Nanobody substitutions against a Bacillus PqqD family protein

The target is a PqqD family protein from the Bacillus cereus group.

Target sequence: MIILYRINENVISTEVDGNTVLLDTKKSLYFSLDSLGKEIWTYLIEGKDIEQIRDQIYQSYEVDFDTVSKDVQSFCQALDSNGLIIREK

Starting nanobody, numbered sequentially rather than by an antibody scheme: QVQLQESGGGLVQAGGSLRLSCAASGNISEIKYAGWYRQAPGKERELVAGIGSLGRTDYADSVKGRFTISRDNAKNTVYLQMNSLKPEDTAVYYCAVRDENLARGGSRYNYWGQGTQVTVSS

A model of the two together, with the target as the first chain:
């Protein structure tokens, strides 16, 4: 099953002291990302689905596939649960 | 709650080595990102080394090639191996940890340790 997200239109990204921060402009909430989160966020903006994101990161790191798959899924679930991305139907 | 306990600090001669440990205990999830910071008297706290998801590391230029950060997720412990120590490395070293994929607000870390003194004499 392909899982595709789109960025919530109310969310913008910015850099604060070298950290990427997502701002929900409607709720006035903001969240900081780590380096992996920033990388995943970039691919989400490009329109990649979860499997594409997982594969892209897997190619870039010396880490086993199951670990990458879990970390990508967990990060996207955190974004979704906080309303920063929206799952396409 | 979560407590971070640093250990392994102390007095060492220039050129020597120390290994710092930061053990996380309490109600903590998996460590997602961790860092070592240091603060010398009269100076601002600075990042020394960080280690993130999938093992990506980051080092201050002043410690590259001398310090190595690592972690053991089974023990919820982060390490800093410090080799070829110099008097300018003298500082209180702090451990900081994130156990969430997203941190609310601008803060990079959820928890901070109390610090351990490292003193390098000539």
């Amino acid at each position: 099953m392909i899982i595709l997200y789109r960025i919530n239109e109310n969310v913008i990204s910015t850099e604060v002291d070298g950290n990427t921060v997502l701002l929900d402009t409607k709720k006035s909430l903001y969240f900081s990302l780590d380096s992996l989160g920033k990388e995943i966020w970039t691919y989400l903006i490009e329109g990649k689905d979860i499997e594409q994101i997982r594969d892209q990161i897997y190619q870039s790191y010396e880490v086993d596939f199951d670990t990458v798959s879990k970390d990508v899924q967990s990060f996207c679930q955190a974004l979704d649960s906080n309303g920063l991305i929206i799952r396409e139907k | 709650q979560v407590q971070l306990q640093e250990s392994g600090g102390g007095l060492v001669q220039a050129g020597g080595s120390l290994r710092l440990s930061c053990a996380a205990s309490g109600n903590i999830s998996e460590i997602k990102y961790a860092g070592w910071y240091r603060q010398a008297p009269g100076k601002e706290r600075e990042l020394v080394a960080g280690i993130g998801s999938l093992g990506r590391t980051d080092y201050a230029d002043s410690v590259k090639g001398r310090f190595t950060i690592s972690r053991d997720n089974a023990k919820n412990t982060v390490y800093l191996q410090m080799n070829s120590l110099k008097p300018e490395d003298t500082a209180v070293y702090y451990c900081a940890v994130r156990d969430e994929n997203l941190a609310r607000g601008g803060s990079r870390y959820n928890y901070w340790g109390q610090g351990t003194q490292v003193t390098v004499s000539s």

All structures and binding effects here are predictions, and experiments might show something different.

1. Q: What do N101W and S107D, both in CDR3, do to the starting nanobody?

A: The pair ranks better and becomes the baseline, the design on which the next round builds. The starting nanobody cannot be placed reliably on the target, but this one can. Its Trp101 lies against target helix residues Asp71, Phe75 and Ala78 and hydrogen-bonds to Ser74, while its Asp107 makes no lasting contact. The large ring is a plausible anchor, though this round does not separate the substitutions.

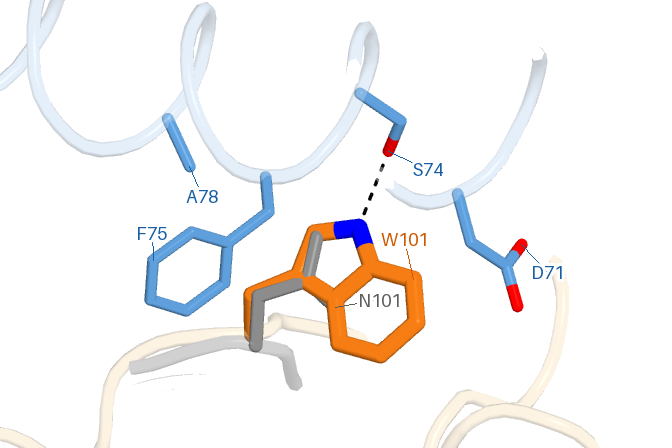
N101W, with the old side chain in gray, the new one in orange, and target Asp71, Ser74, Phe75 and Ala78 in blue. These views use one predicted model apiece and draw its polar contacts as dashes; some don't hold up in repeat predictions, and the text doesn't count them.

2. Q: How does a different aromatic residue, W101Y, fare in CDR3?

A: It is expected to give a weaker binder, so Trp101 stays. Tyrosine hydrogen-bonds to target Asp71 and rests against Ser74 and Phe75, but lacks tryptophan's contact with Ala78 and its hydrogen bond to Ser74. The smaller ring probably covers this helix less well.

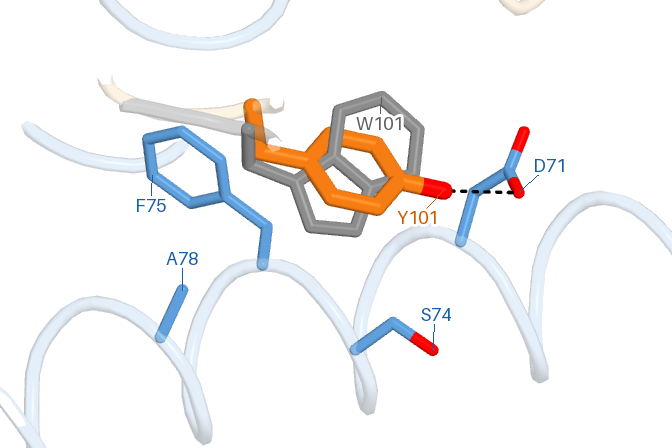
W101Y beside target Asp71, Ser74, Phe75 and Ala78.

3. Q: What follows from R104K in CDR3?

A: The ranking hardly moves, and the baseline stands. Lysine keeps arginine's contact with target Phe31 but not its hydrogen bond to Asn82. Elsewhere, binder Ser53 gains a hydrogen bond to target Asp71, and binder Arg56 a salt bridge to target Glu39. These changes may cancel, or may each matter little.

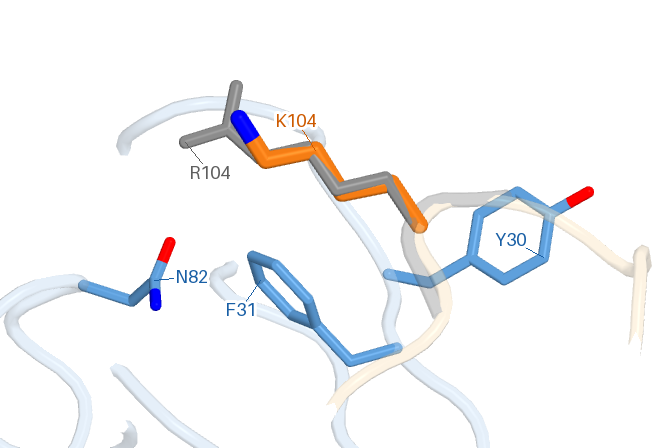
R104K with target Tyr30, Phe31 and Asn82.

4. Q: What happens when CDR3 takes L102H and R104Y together?

A: The predicted loss is large, and neither is kept. In the baseline, binder Leu102 nestles among target Phe31, Phe75, Ala78, Leu79 and Asn82, while binder Arg104 meets target Phe31 and Asn82. The variant has no reliable binding position. Polar histidine may suit that mostly hydrophobic patch poorly, but the tyrosine could also contribute.

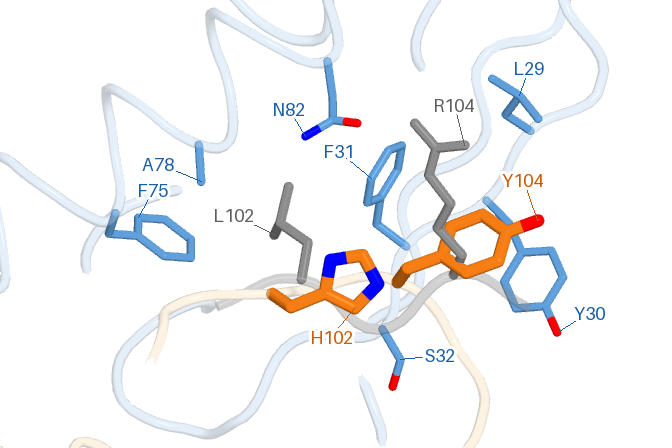
L102H and R104Y near target Phe31, Phe75, Ala78 and Asn82.

5. Q: What is the effect of E30Q in CDR1 with L54K in CDR2?

A: This is a far poorer predicted binder, and both are dropped. Baseline Glu30 forms a salt bridge with target Lys70, and baseline Leu54 sits among target Leu36, Tyr61, Val63, Val68 and Asp71. After the substitutions, the nanobody's placement is uncertain. Putting a charge among largely nonpolar side chains is a likely cost, as is removing the salt bridge, and their shares are unknown.

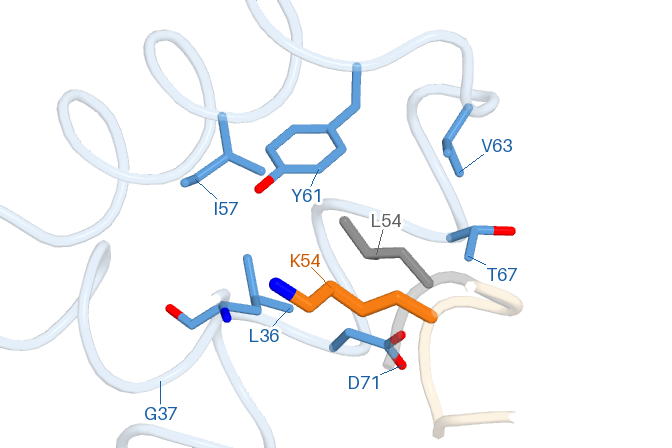
L54K laid onto the earlier design's pose, near target Leu36, Tyr61, Val63 and Asp71.

6. Q: How does a charge reversal in CDR2, R56E, compare?

A: It ranks about level and is not adopted. Like arginine, glutamate leans on target Tyr61, but it brings a negative charge near target Asp34. Binder Ser53 meanwhile gains a hydrogen bond to target Asp71. Any repulsion appears small or offset.

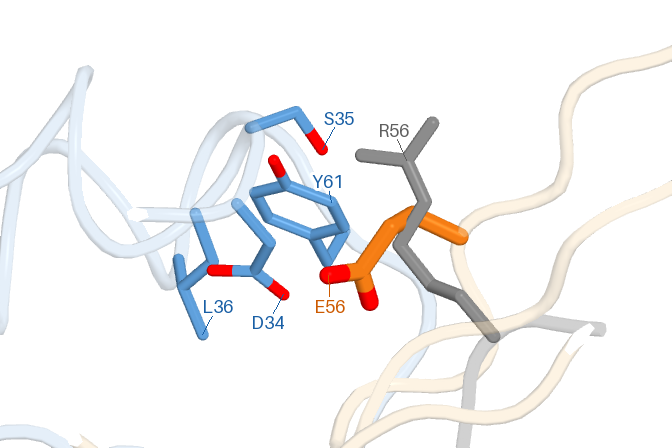
R56E with target Asp34, Ser35, Leu36 and Tyr61.

7. Q: What does A103L in CDR3 do?

A: It brings a large predicted gain and joins the baseline. Alanine and leucine make the same main-chain hydrogen bond with target Ser32. The new contacts lie elsewhere: binder Ser53 hydrogen-bonds to target Asp71, binder Arg56 pairs with target Glu39, and binder Arg108 meets target Asn19. Leucine may help seat the loop. However, the Ser53 and Arg56 contacts also appear in round 3 without benefit, so the contacts do not fully explain the gain.

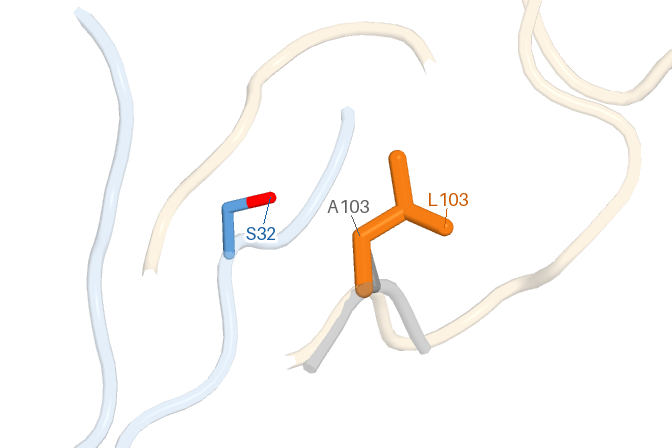
A103L beside target Ser32.

8. Q: How does the design respond to R104P in CDR3?

A: Predicted binding is essentially unchanged, and Arg104 remains. Proline rests on target Phe31 as arginine does, suggesting that this contact needs neither a long side chain nor a positive charge.

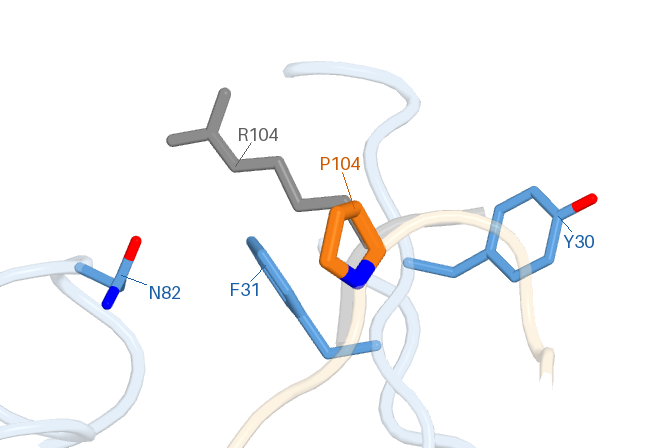
R104P with target Tyr30, Phe31 and Asn82.

9. Q: What happens when D107S restores the original CDR3 serine?

A: The variant ranks alongside the baseline, which keeps Asp107. Either residue makes a backbone hydrogen bond to target Ser32. This indifference suggests that Trp101 supplies the gain in round 1, although the baseline has since changed.

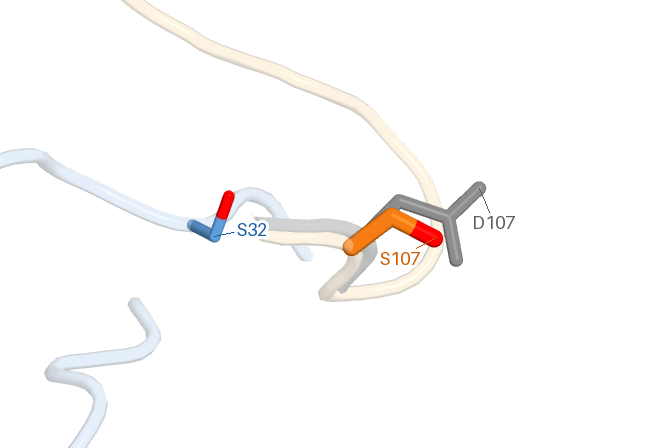
D107S beside target Ser32.

10. Q: What comes of Y33R in CDR1?

A: There is no clear predicted gain or loss, so Tyr33 stays. Tyrosine lies against target Asp34, whereas arginine only grazes target Ser35. Hydrogen bonds from binder Ser53 to target Asp71 and from binder Arg56 to target Tyr61 also disappear, which suggests that neither is essential.

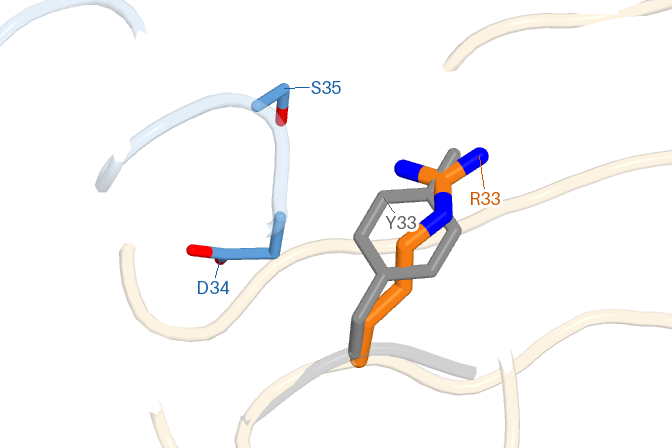
Y33R with target Asp34 and Ser35.

11. Q: How does W101Y fare now that CDR3 carries Leu103?

A: It again ranks worse and is set aside. Tyrosine hydrogen-bonds to target Asp71 and touches Ser74 and Phe75, but gives up tryptophan's reach to Leu36 and Ala78 and its hydrogen bond to Ser74. Binder Leu102 picks up target Phe75, while binder Tyr33 leaves target Asp34. On both baselines, the broader ring seems the better fit.

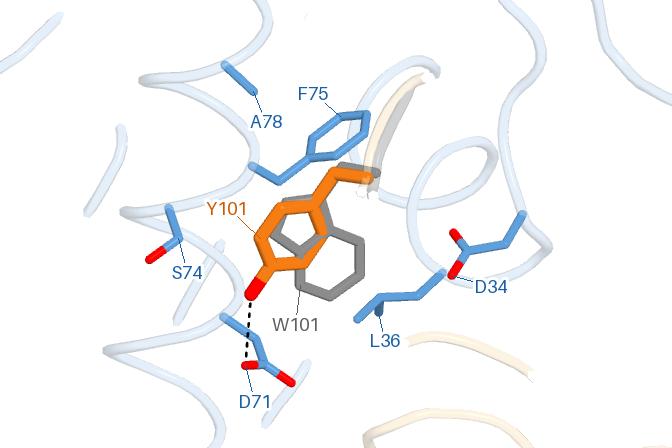
W101Y among target Leu36, Asp71, Ser74, Phe75 and Ala78.

12. Q: What results from Y33I in CDR1 with L103Q in CDR3?

A: The variant is expected to be a much weaker binder, and the baseline holds. Binder position 33 still touches target Asp34, and position 103 keeps its main-chain bond with target Ser32. Binder Ser53 shifts from target Asp71 to Asp34 and Leu36, and binder Arg98 stops resting on target Asp34. Rounds 7 and 10 make the loss of leucine the likelier cause, but neither substitution is tested alone.

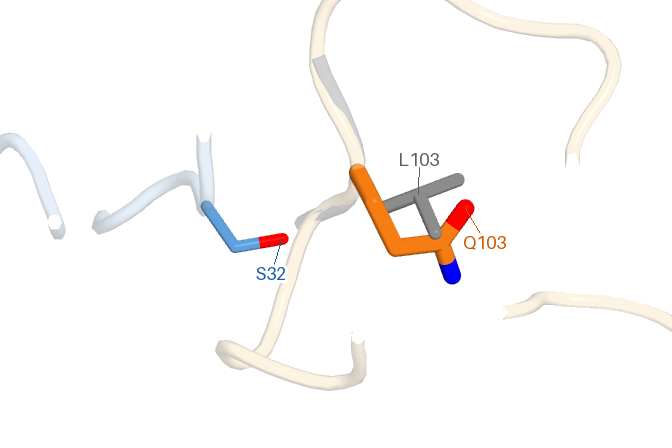
L103Q beside target Ser32.

13. Q: What does shortening an acidic CDR1 side chain with E30D do?

A: It leaves the ranking about where it is, and Glu30 is retained. In this baseline and its variant, neither residue holds a persistent contact with the target, which fits the lack of effect.

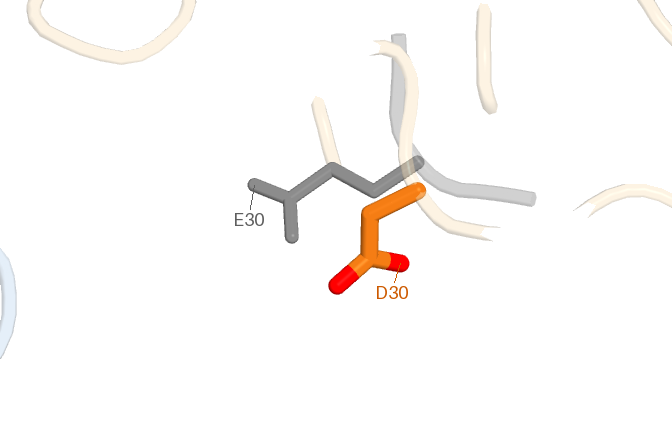
E30D, with no target residue close enough to draw.

14. Q: How does R108S in CDR3 compare?

A: It is a comparable predicted binder and is not carried forward. Arginine lies against target Asn19, whereas serine hydrogen-bonds to it, and binder Arg56 loses its hydrogen bond to target Tyr61. Either way of meeting the asparagine seems acceptable.

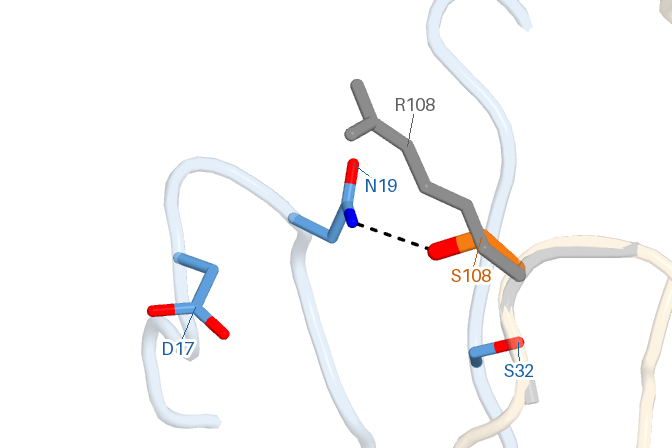
R108S with target Asp17, Asn19 and Ser32.

15. Q: What do R98P and L103M do together in CDR3?

A: They rank far worse and are discarded. Baseline Arg98 hydrogen-bonds to target Ser32 and lies along Leu33 and Asp34, while baseline Leu103 pairs with the Ser32 backbone. No dependable complex emerges for the variant. Proline removes arginine's hydrogen-bond donors and could distort the base of the loop, but an effect of methionine cannot be excluded.

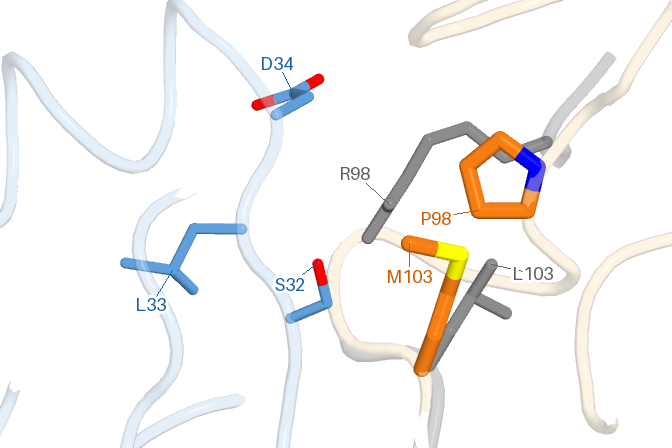
R98P and L103M near target Ser32, Leu33 and Asp34.

16. Q: What is the effect of K32P in CDR1?

A: The result is a predicted loss, so Lys32 stays. Both residues merely brush target Asp34, but in the variant binder Trp101 loses its hydrogen bond to target Ser74 and its contact with Ala78. Proline may reshape CDR1 and so disturb the seating of CDR3.

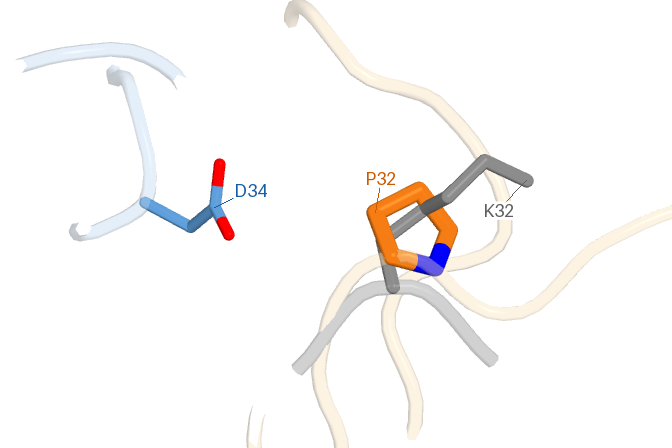
K32P beside target Asp34.

17. Q: How do S53G in CDR2 and G106P in CDR3 fare?

A: They make a far poorer predicted binder, and neither is kept. Binder position 53 loses its hydrogen bond to target Asp71 and only skims Asp34 and Leu36. Binder Gly106 lightly touches target Tyr30 and Ser32, and proline brushes just the latter. Binder Arg98 loses its packing against target Asp34, although binder Arg56 and Leu102 gain contact with target Ser35 and Phe75, respectively. Because the Ser53 bond goes without penalty in round 10, altered backbone flexibility at either site is a more plausible cause.

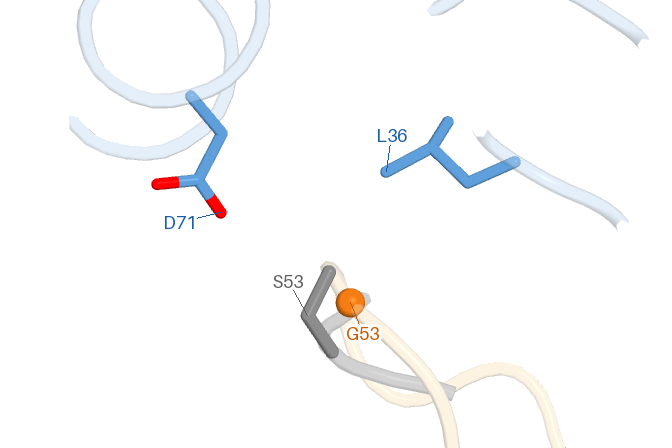
S53G with target Leu36 and Asp71.

18. Q: What follows from R98K in CDR3?

A: The variant is expected to be a stronger binder and becomes the baseline. Lysine gives up arginine's hydrogen bonding to target Ser32 and contact with Leu33, but stays against Asp34 and forms a salt bridge with it. Binder Leu103 and Asp107 lose their backbone bonds to target Ser32, while binder Gly106 gains one with target Tyr30. The charge pair, the shifted backbone pairing or both may account for the gain.

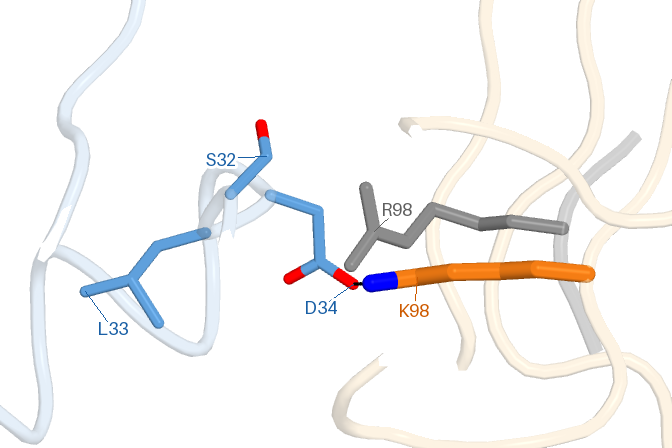
R98K with target Ser32, Leu33 and Asp34.

The best design overall carries R98K, N101W, A103L and S107D, and it ranks far better than the start.

Final sequence: QVQLQESGGGLVQAGGSLRLSCAASGNISEIKYAGWYRQAPGKERELVAGIGSLGRTDYADSVKGRFTISRDNAKNTVYLQMNSLKPEDTAVYYCAVKDEWLLRGGDRYNYWGQGTQVTVSS

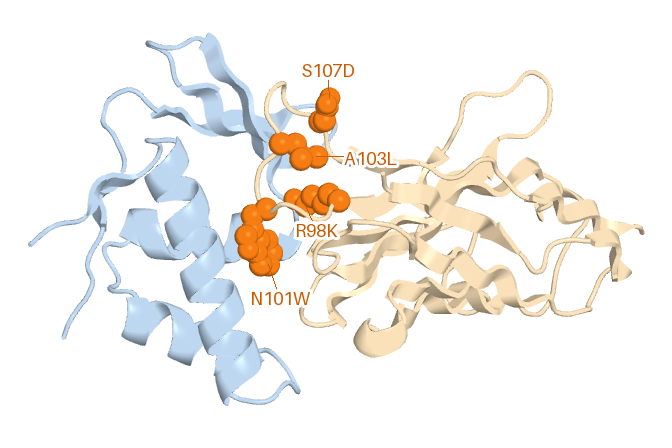
The final complex, with the target in pale blue, the binder in pale orange, and side chains that differ from the start as orange spheres.

What this target wants from a binder

The predictions favor a broad aromatic ring at binder position 101, where tryptophan covers target Leu36 and the helix from Asp71 to Ala78 more fully than tyrosine. Binder Leu102 occupies the patch around target Phe31, Ala78 and Leu79, and binder Leu54 the patch around target Leu36, Tyr61, Val63 and Val68. Both sites appear to want hydrophobic side chains, though the evidence comes from paired substitutions.

They also favor lysine over arginine at binder position 98, facing target Asp34, and leucine over alanine at 103, whose benefit seems indirect. In the final model, binder Gly105 and Gly106 pair with the backbone of target Tyr30, so loop shape probably matters too. Binder positions 30, 33, 56, 104, 107 and 108 each tolerate the single substitutions tried.

The predictions argue against tyrosine at binder position 101 and proline at 32. They strongly disfavor the pairs L102H with R104Y, E30Q with L54K, Y33I with L103Q, R98P with L103M, and S53G with G106P. Together these suggest avoiding polar replacements for the leucines at 54, 102 and 103, and using proline cautiously, since among the sites tried it is tolerated only at 104.